# Mutational analysis of a nanobody designed against a DUF3562 protein

The target is a DUF3562 domain-containing protein from Phytohabitans.

Target sequence: MTSEQDRPLIDEELREQFAVDHLKQALTSDFDDHPATEVEQAVEDAREQYADAPVRDFVPNLVERDARDRLKESG

Starting nanobody (both chains numbered sequentially): QVQLVESGGGLVQAGGSLTLSCVASGRTDGIDDMGWFRQAPGKEREFVAAINLFYGRKNYADSVKGRFTISRDDAKNTVYLQMNSLKPEETAVYYCAAVLVRRSGGRRDLKYYWGQGTQVTVSS

Predicted complex (target, then binder):
């Protein structure tokens, strides 16, 4: 699985996951009138909508907007 | 249709600084994110930085964190990349990119736009 040619792709996947985890923490703090599980679900629901996006580097920011919009509607 | 035009590239000594600009024109109301990518000769294009135009979240490649800053001008459809402490390995063509997202129910439709690039050359 891991070879020298595959290392950048694995690093991108880890970077995306770290960005998503950080986003969940930030949104839990920003939407402290919501249960943490609801915030995490909003992020994961938004993330599924971008599963096929060909440029992954934009995905955490796109997910943040969708998750924030969803949480504002439920608040 | 969105058009992106980069400017600000050039020759700079290692350790120096340079600011890139990207102006978006056309149907820009739907742009969610803008960002910068770079491509050195013989290498694949790599991500540098992105900014969300609604919430302002910035995201950086690990190799540039602490040295590069992405920003935007709210009054103009312009994003900037401030590059400090430049290294020779950062010599590349830098491309501005934008993503427009159409949101309808559970479906996302993505359109990506790319500029023609601006050359940055960092000499030792």
């Amino acid at each position: 699985m891991t070879s020298e040619q595959d290392r950048p792709l694995i690093d991108e996947e880890l970077r995306e996951q770290f960005a998503v985890d950080h986003l969940k923490q930030a949104l839990t703090s920003d939407f402290d009138d919501h249960p943490a599980t609801e915030v995490e679900q909003a992020v994961e629901d938004a993330r599924e909508q971008y599963a096929d996006a060909p440029v992954r580097d934009f995905v955490p920011n796109l997910v943040e907007r969708d998750a924030r919009d969803r949480l504002k509607e439920s608040g | 249709q969105v058009q992106l035009v980069e400017s600000g590239g050039g020759l700079v000594q290692a350790g120096g600084s340079l600011t890139l600009s990207c102006v978006a024109s056309g149907r820009t109301d739907g742009i969610d994110d803008m960002g910068w990518f770079r491509q050195a000769p013989g290498k694949e294009r790599e991500f540098v930085a992105a900014i969300n135009l609604f919430y302002g979240r910035k995201n950086y490649a690990d190799s540039v964190k602490g040295r590069f800053t992405i920003s935007r001008d709210d009054a103009k459809n312009t994003v900037y990349l401030q590059m400090n402490s430049l290294k020779p390995e950062e010599t590349a063509v830098y491309y501005c990119a934008a993503v427009l997202v159409r949101r309808s129910g559970g479906r996302r439709d993505l359109k990506y736009y790319w500029g023609q690039g601006t050359q940055v050359t960092v000499s030792s």

All structures and binding effects described here are computational predictions, not measurements.

## Round 1

The p.Val99Thr/p.Tyr112Leu variant is dropped, with far worse predicted binding than the starting nanobody. In CDR3, polar Thr99 keeps valine's contact with target Phe58 but loses target Leu62, while Leu112 no longer reaches target Pro54. Binder Leu110 picks up both lost partners, apparently without compensating. Poorer nonpolar packing is a plausible cause.

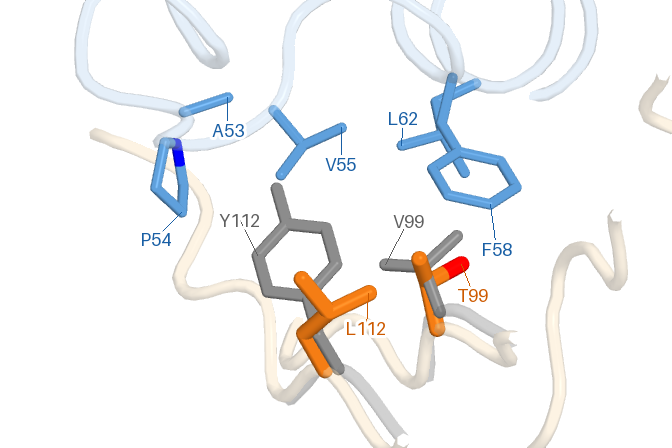
Mutations p.Val99Thr and p.Tyr112Leu (old side chains gray, new orange) with target Ala53, Pro54, Val55, Phe58 and Leu62 (blue). Dashes in these pictures mark polar contacts in a single prediction; the text goes by what most predictions agree on, which may be fewer bonds.

## Round 2

The affinity of p.Lys58Thr/p.Lys111Arg is estimated to be close to that of the current lead, which remains the starting design. Neither binder position, in CDR2 and CDR3 respectively, touches the target consistently before or after mutation.

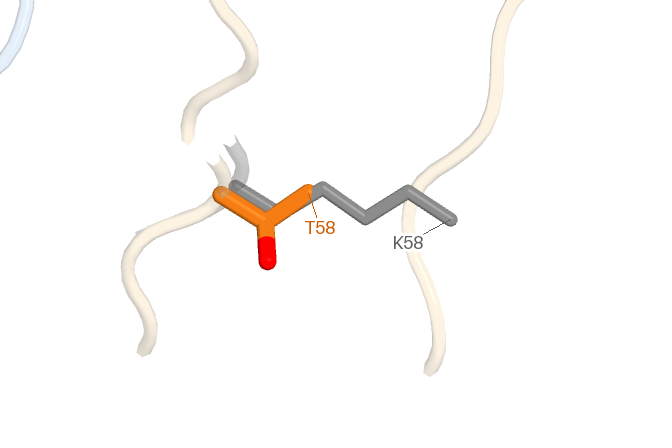
Mutation p.Lys58Thr, with no target residue close enough to draw.

## Round 3

For p.Asp33Trp/p.Arg103Tyr, the prediction is a steep decline from the current lead. Originally, CDR1 Asp33 rests against target Phe58 and hydrogen-bonds to target Asn61, while CDR3 Arg103 hydrogen-bonds to target Tyr50 and forms a salt bridge with target Asp66. The variant cannot be placed reliably, so crowding by tryptophan and loss of the charge pair remain conjectures.

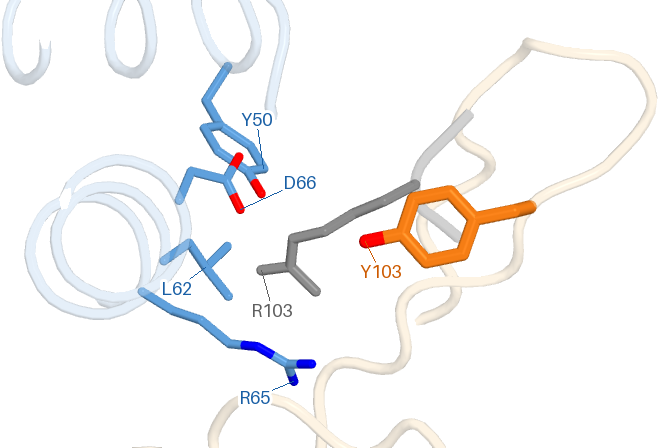
Mutation p.Arg103Tyr superimposed on the earlier pose, with target Tyr50, Leu62, Arg65 and Asp66.

## Round 4

The p.Asn52Leu/p.Gly106Thr variant is predicted to bind better and becomes the current lead. In CDR2, Asn52 contacts only target Asn61, whereas Leu52 extends along the helix to target Glu64 and Arg65, whose aliphatic stems can support a nonpolar side chain. CDR3 Thr106 gains a backbone hydrogen bond to target Gln49. Either mutation could be responsible.

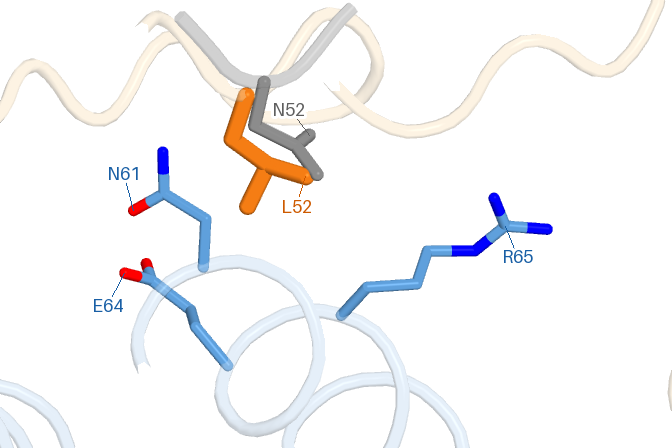
Mutation p.Asn52Leu with target Asn61, Glu64 and Arg65.

## Round 5

The affinity of p.Asp32Tyr/p.Ile51Asn is estimated to be far lower than the current lead's. CDR1 Tyr32 lies against target Leu62 and Arg65 but cannot reproduce aspartate's salt bridge to the latter. Binder position 51 only grazes target Asn61 in either form, so a polar residue there might instead disturb the nanobody's own packing.

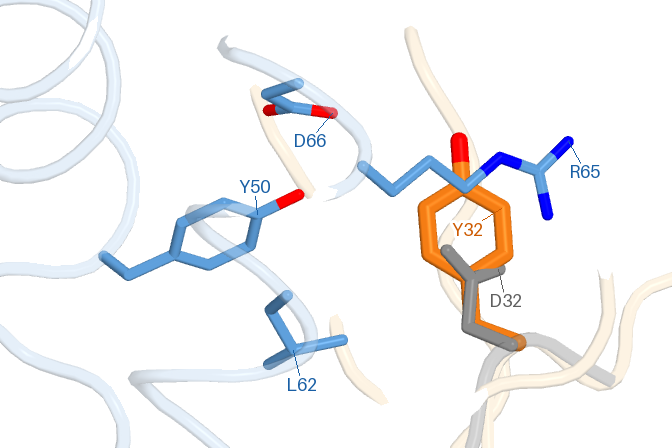
Mutation p.Asp32Tyr with target Tyr50, Leu62, Arg65 and Asp66.

## Round 6

Modelled affinity for p.Gly35Leu/p.Ala97Arg shows a large decline from the current lead. Beforehand, binder Ala97 sits against target Phe58 and binder Gly35 lies just within its reach. No dependable complex emerges for the variant; the larger side chains may fill the space that this ring needs.

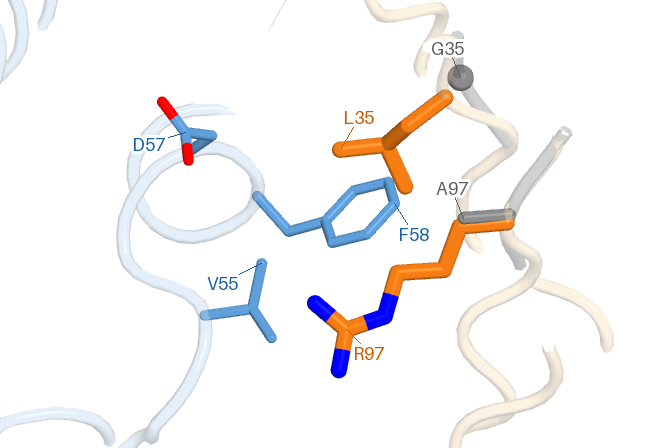
Mutations p.Gly35Leu and p.Ala97Arg superimposed on the earlier pose, with target Val55, Asp57 and Phe58.

## Round 7

The p.Phe54Ile variant brings no predicted gain or loss and is not retained. Both CDR2 side chains lean on target Arg65, suggesting that an aromatic ring is unnecessary here. Neighbouring binder Tyr55 loses its hydrogen bond to target Asp69 at no evident cost.

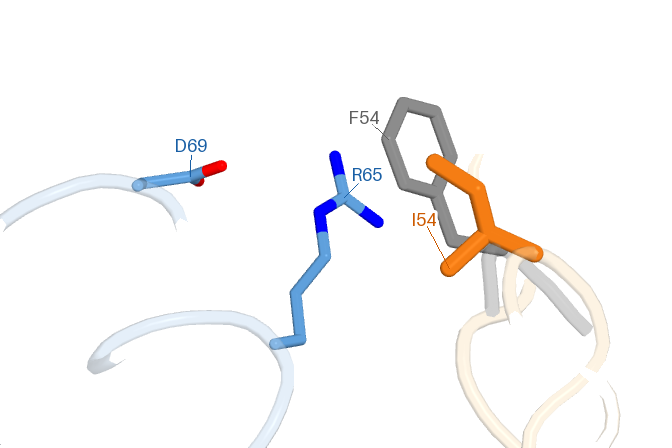
Mutation p.Phe54Ile with target Arg65 and Asp69.

## Round 8

The affinity of p.Leu52Gly/p.Tyr112Asn is estimated to be near that of the current lead, which stands. Binder Gly52 gives up packing against target Glu64 and Arg65 and only skims target Asn61. Binder Asn112 still touches target Val55 but loses target Pro54 and Phe58. These reduced contacts do not explain the unchanged result.

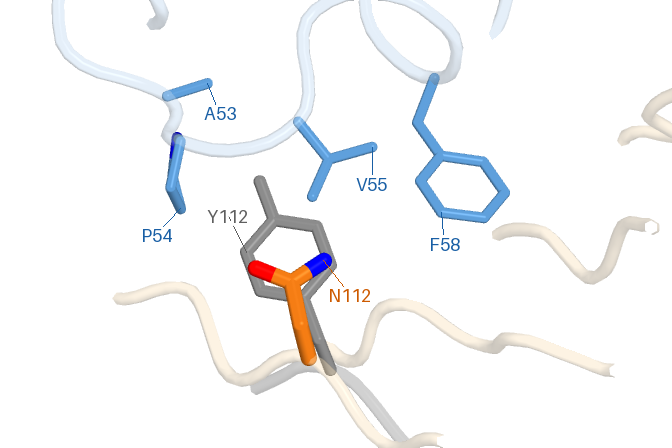
Mutation p.Tyr112Asn with target Ala53, Pro54, Val55 and Phe58.

## Round 9

For p.Arg57Thr, the prediction is an improvement over the current lead, and the mutation is carried forward. CDR2 Arg57 forms a salt bridge with target Glu64 but also approaches positively charged target Arg68. Short, neutral Thr57 touches and hydrogen-bonds to the same glutamate, probably preserving a useful interaction while relieving repulsion.

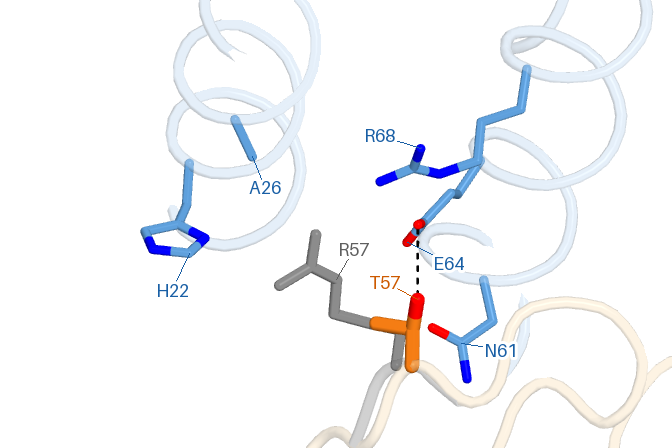
Mutation p.Arg57Thr with target His22, Ala26, Asn61, Glu64 and Arg68.

## Round 10

The p.Ala50Leu/p.Tyr112Leu variant is expected to bind worse and is dropped. CDR2 Leu50 adds target Asp57 to alanine's contact with target Phe58, but binder Ala97 loses its hold on that ring, and binder Leu112 again misses target Pro54. Added bulk may unsettle the packing, although the mutations' effects cannot be separated.

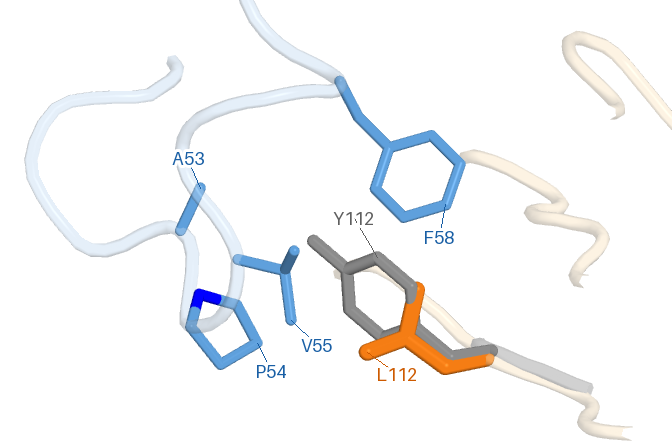
Mutation p.Tyr112Leu with target Ala53, Pro54, Val55 and Phe58.

## Round 11

The estimated affinity of p.Lys58Ile/p.Thr106Gly is close to the current lead's, and neither mutation is adopted. Binder position 58 still lacks a stable target partner, and position 106 only brushes target Gln49 as either residue. The threonine therefore seems dispensable in this background.

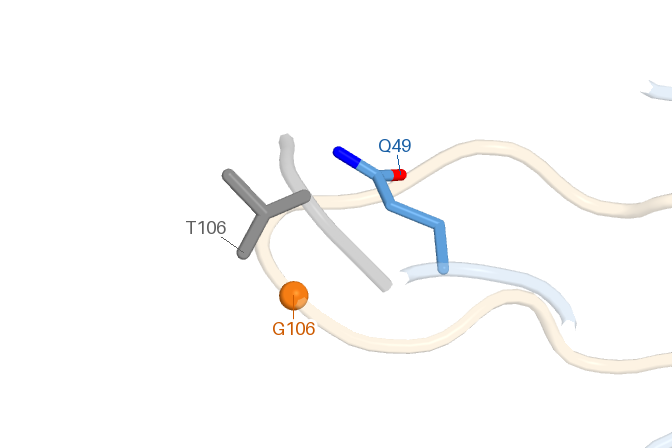
Mutation p.Thr106Gly with target Gln49.

## Round 12

Computed affinity for p.Leu52Ile/p.Tyr112Leu declines sharply from the current lead. Binder Ile52 retains leucine's partners, but binder Leu112 loses target Pro54 and Phe58, and binder Asn59 no longer hydrogen-bonds to target Asn61. Every variant with Leu112 has fared poorly, yet Asn112 sheds the same packing in round 8 without a net penalty, so that loss alone is an incomplete explanation.

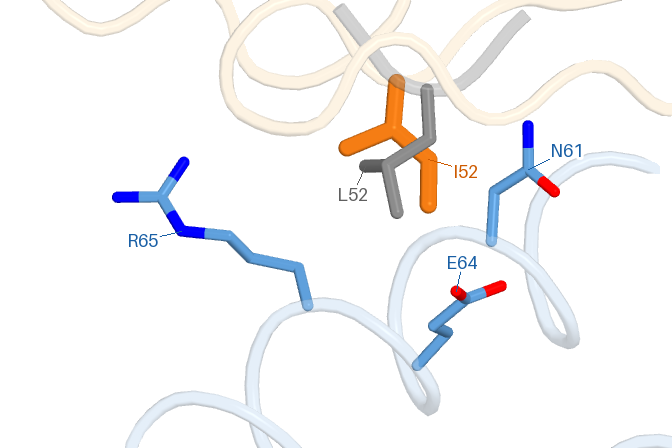
Mutation p.Leu52Ile with target Asn61, Glu64 and Arg65.

## Round 13

The p.Thr106Gly/p.Leu110Ile variant neither gains nor loses predicted affinity, leaving the current lead in place. CDR3 Ile110 keeps leucine's contact with target Tyr50 and adds target Ala53, while binder Gly106 makes a backbone hydrogen bond to target Gln49. Extra contacts at this part of the target evidently need not bring a benefit.

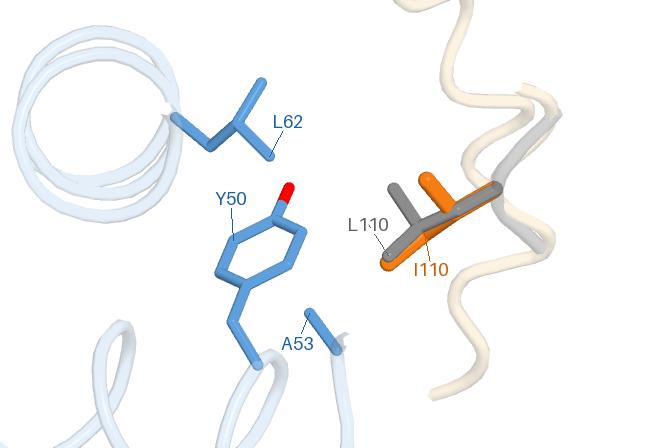
Mutation p.Leu110Ile with target Tyr50, Ala53 and Leu62.

## Round 14

The affinity of p.Ala98Phe/p.Thr106Tyr is estimated to be lower than the current lead's. In CDR3, Phe98 loses alanine's marginal contact with target Phe58, and Tyr106 gains a backbone hydrogen bond to target Gln49. These small differences do not account for the decline; the bulky rings might strain the loop.

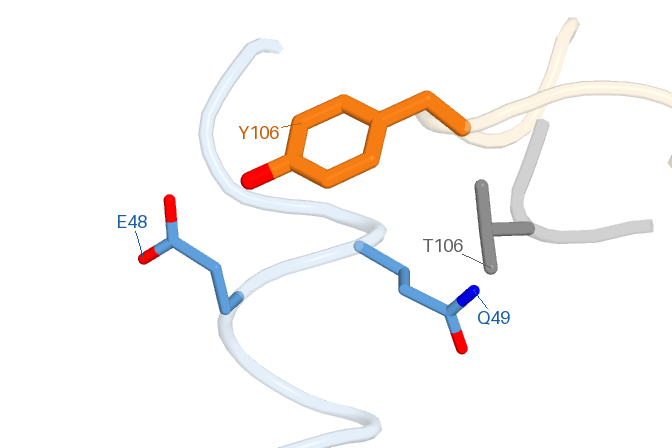
Mutation p.Thr106Tyr with target Glu48 and Gln49.

## Round 15

For p.Ala98His/p.Tyr112Asp, the prediction is a large decline from the current lead. Before mutation, binder Tyr112 covers target Pro54, Val55 and Phe58, and binder Ala98 makes only glancing contact. A carboxylate would plausibly suit this nonpolar patch poorly, but the variant's binding geometry is uncertain and histidine may contribute.

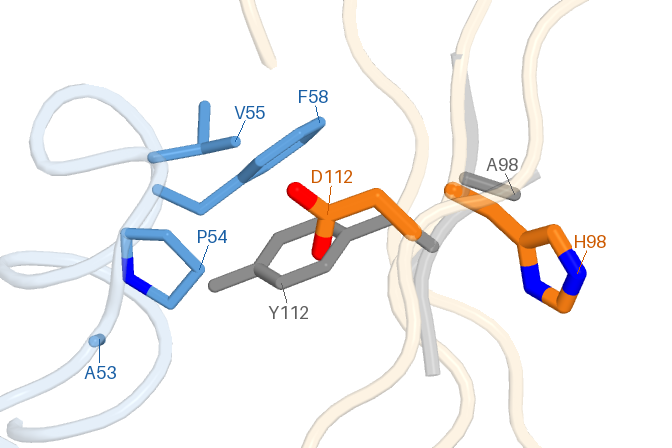
Mutations p.Ala98His and p.Tyr112Asp superimposed on the earlier pose, with target Ala53, Pro54, Val55 and Phe58.

## Round 16

The p.Asp33Pro/p.Lys58Thr variant is kept as the current lead, with better predicted binding. CDR1 Pro33 forgoes aspartate's hydrogen bond to target Asn61 but rests against target Leu62 as well as Phe58 and Asn61. Its nonpolar ring may suit this surface and stiffen the loop. Binder Asp32 trades its salt bridge with target Arg65 for a backbone hydrogen bond, while binder Thr58 makes no lasting target contact.

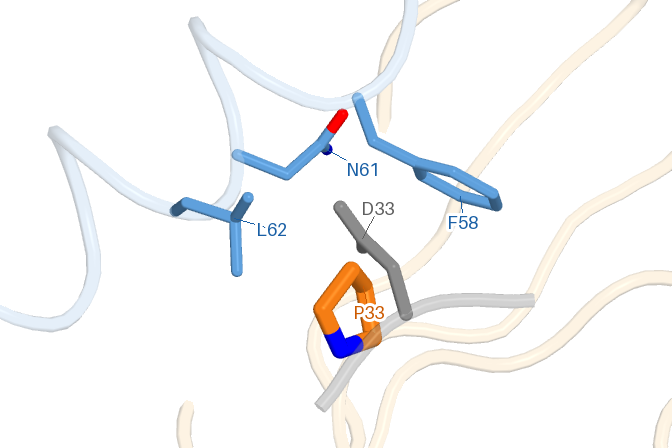
Mutation p.Asp33Pro with target Phe58, Asn61 and Leu62.

## Round 17

The estimated affinity of p.Tyr55Trp/p.Arg108Glu is lower than the current lead's. CDR2 Trp55 still hydrogen-bonds to target Asp69 but loses the bond to its backbone and the packing against target Arg65 and Asp69. CDR3 Glu108 loses target Tyr50 and replaces a salt bridge to target Asp66 with a likely repulsion. Both mutations may contribute.

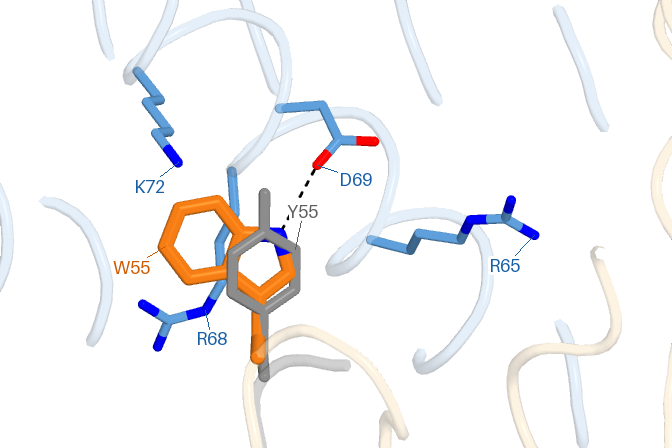
Mutation p.Tyr55Trp with target Arg65, Arg68, Asp69 and Lys72.

## Round 18

Modelled affinity for p.Pro33Asp declines from the current lead. Binder Asp33 regains its hydrogen bond to target Asn61 but loses target Leu62, and binder Asp32 recovers its salt bridge. Because binder Thr58 remains, this reversion isolates proline as the favorable change in round 16.

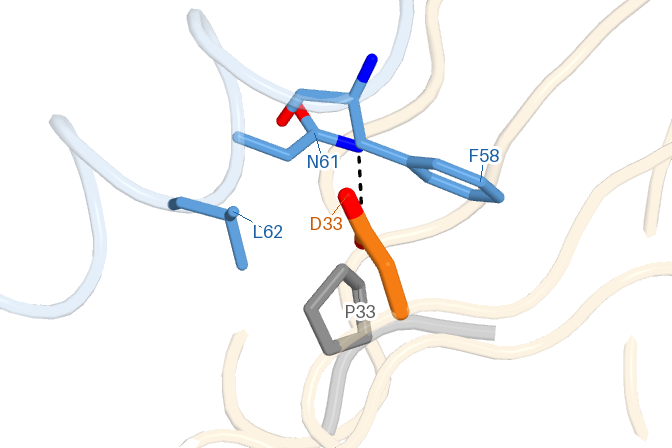
Mutation p.Pro33Asp with target Phe58, Asn61 and Leu62.

## Resulting design and target preferences

The best design carries p.Asp33Pro, p.Asn52Leu, p.Arg57Thr, p.Lys58Thr and p.Gly106Thr, and is predicted to bind far better than the starting nanobody, through a confidently modelled interface.

Final sequence: QVQLVESGGGLVQAGGSLTLSCVASGRTDGIDPMGWFRQAPGKEREFVAAILLFYGTTNYADSVKGRFTISRDDAKNTVYLQMNSLKPEETAVYYCAAVLVRRSGTRRDLKYYWGQGTQVTVSS

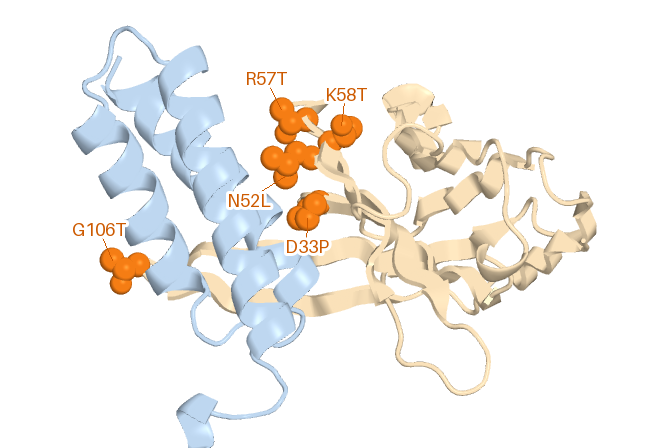
The final complex, with the target pale blue, the binder pale orange and side chains differing from the start as orange spheres.

The predictions favor a close nonpolar enclosure of target Phe58, supplied by binder Pro33, Phe37, Ala50, Ala97, Val99 and Tyr112. Along the target helix, they favor a short, neutral hydrogen-bonding residue at binder position 57, facing target Glu64. Pro33 and Thr57 are the only improvements isolated by single mutations.

Paired mutations suggest keeping binder Asp32 near target Arg65, binder Tyr55 against target Asp69, and a positive charge at binder position 108 beside target Asp66. Binder Leu52 accompanies a gain, though glycine is tolerated there alongside Asn112. Binder positions 54, 110 and 111 accept conservative changes, and position 58 appears permissive.

Changes to avoid, each tested only alongside another, include bulk at binder positions 33, 35, 50, 97 and 98, threonine at 99, leucine or aspartate at 112, and a negative charge facing target Asp66.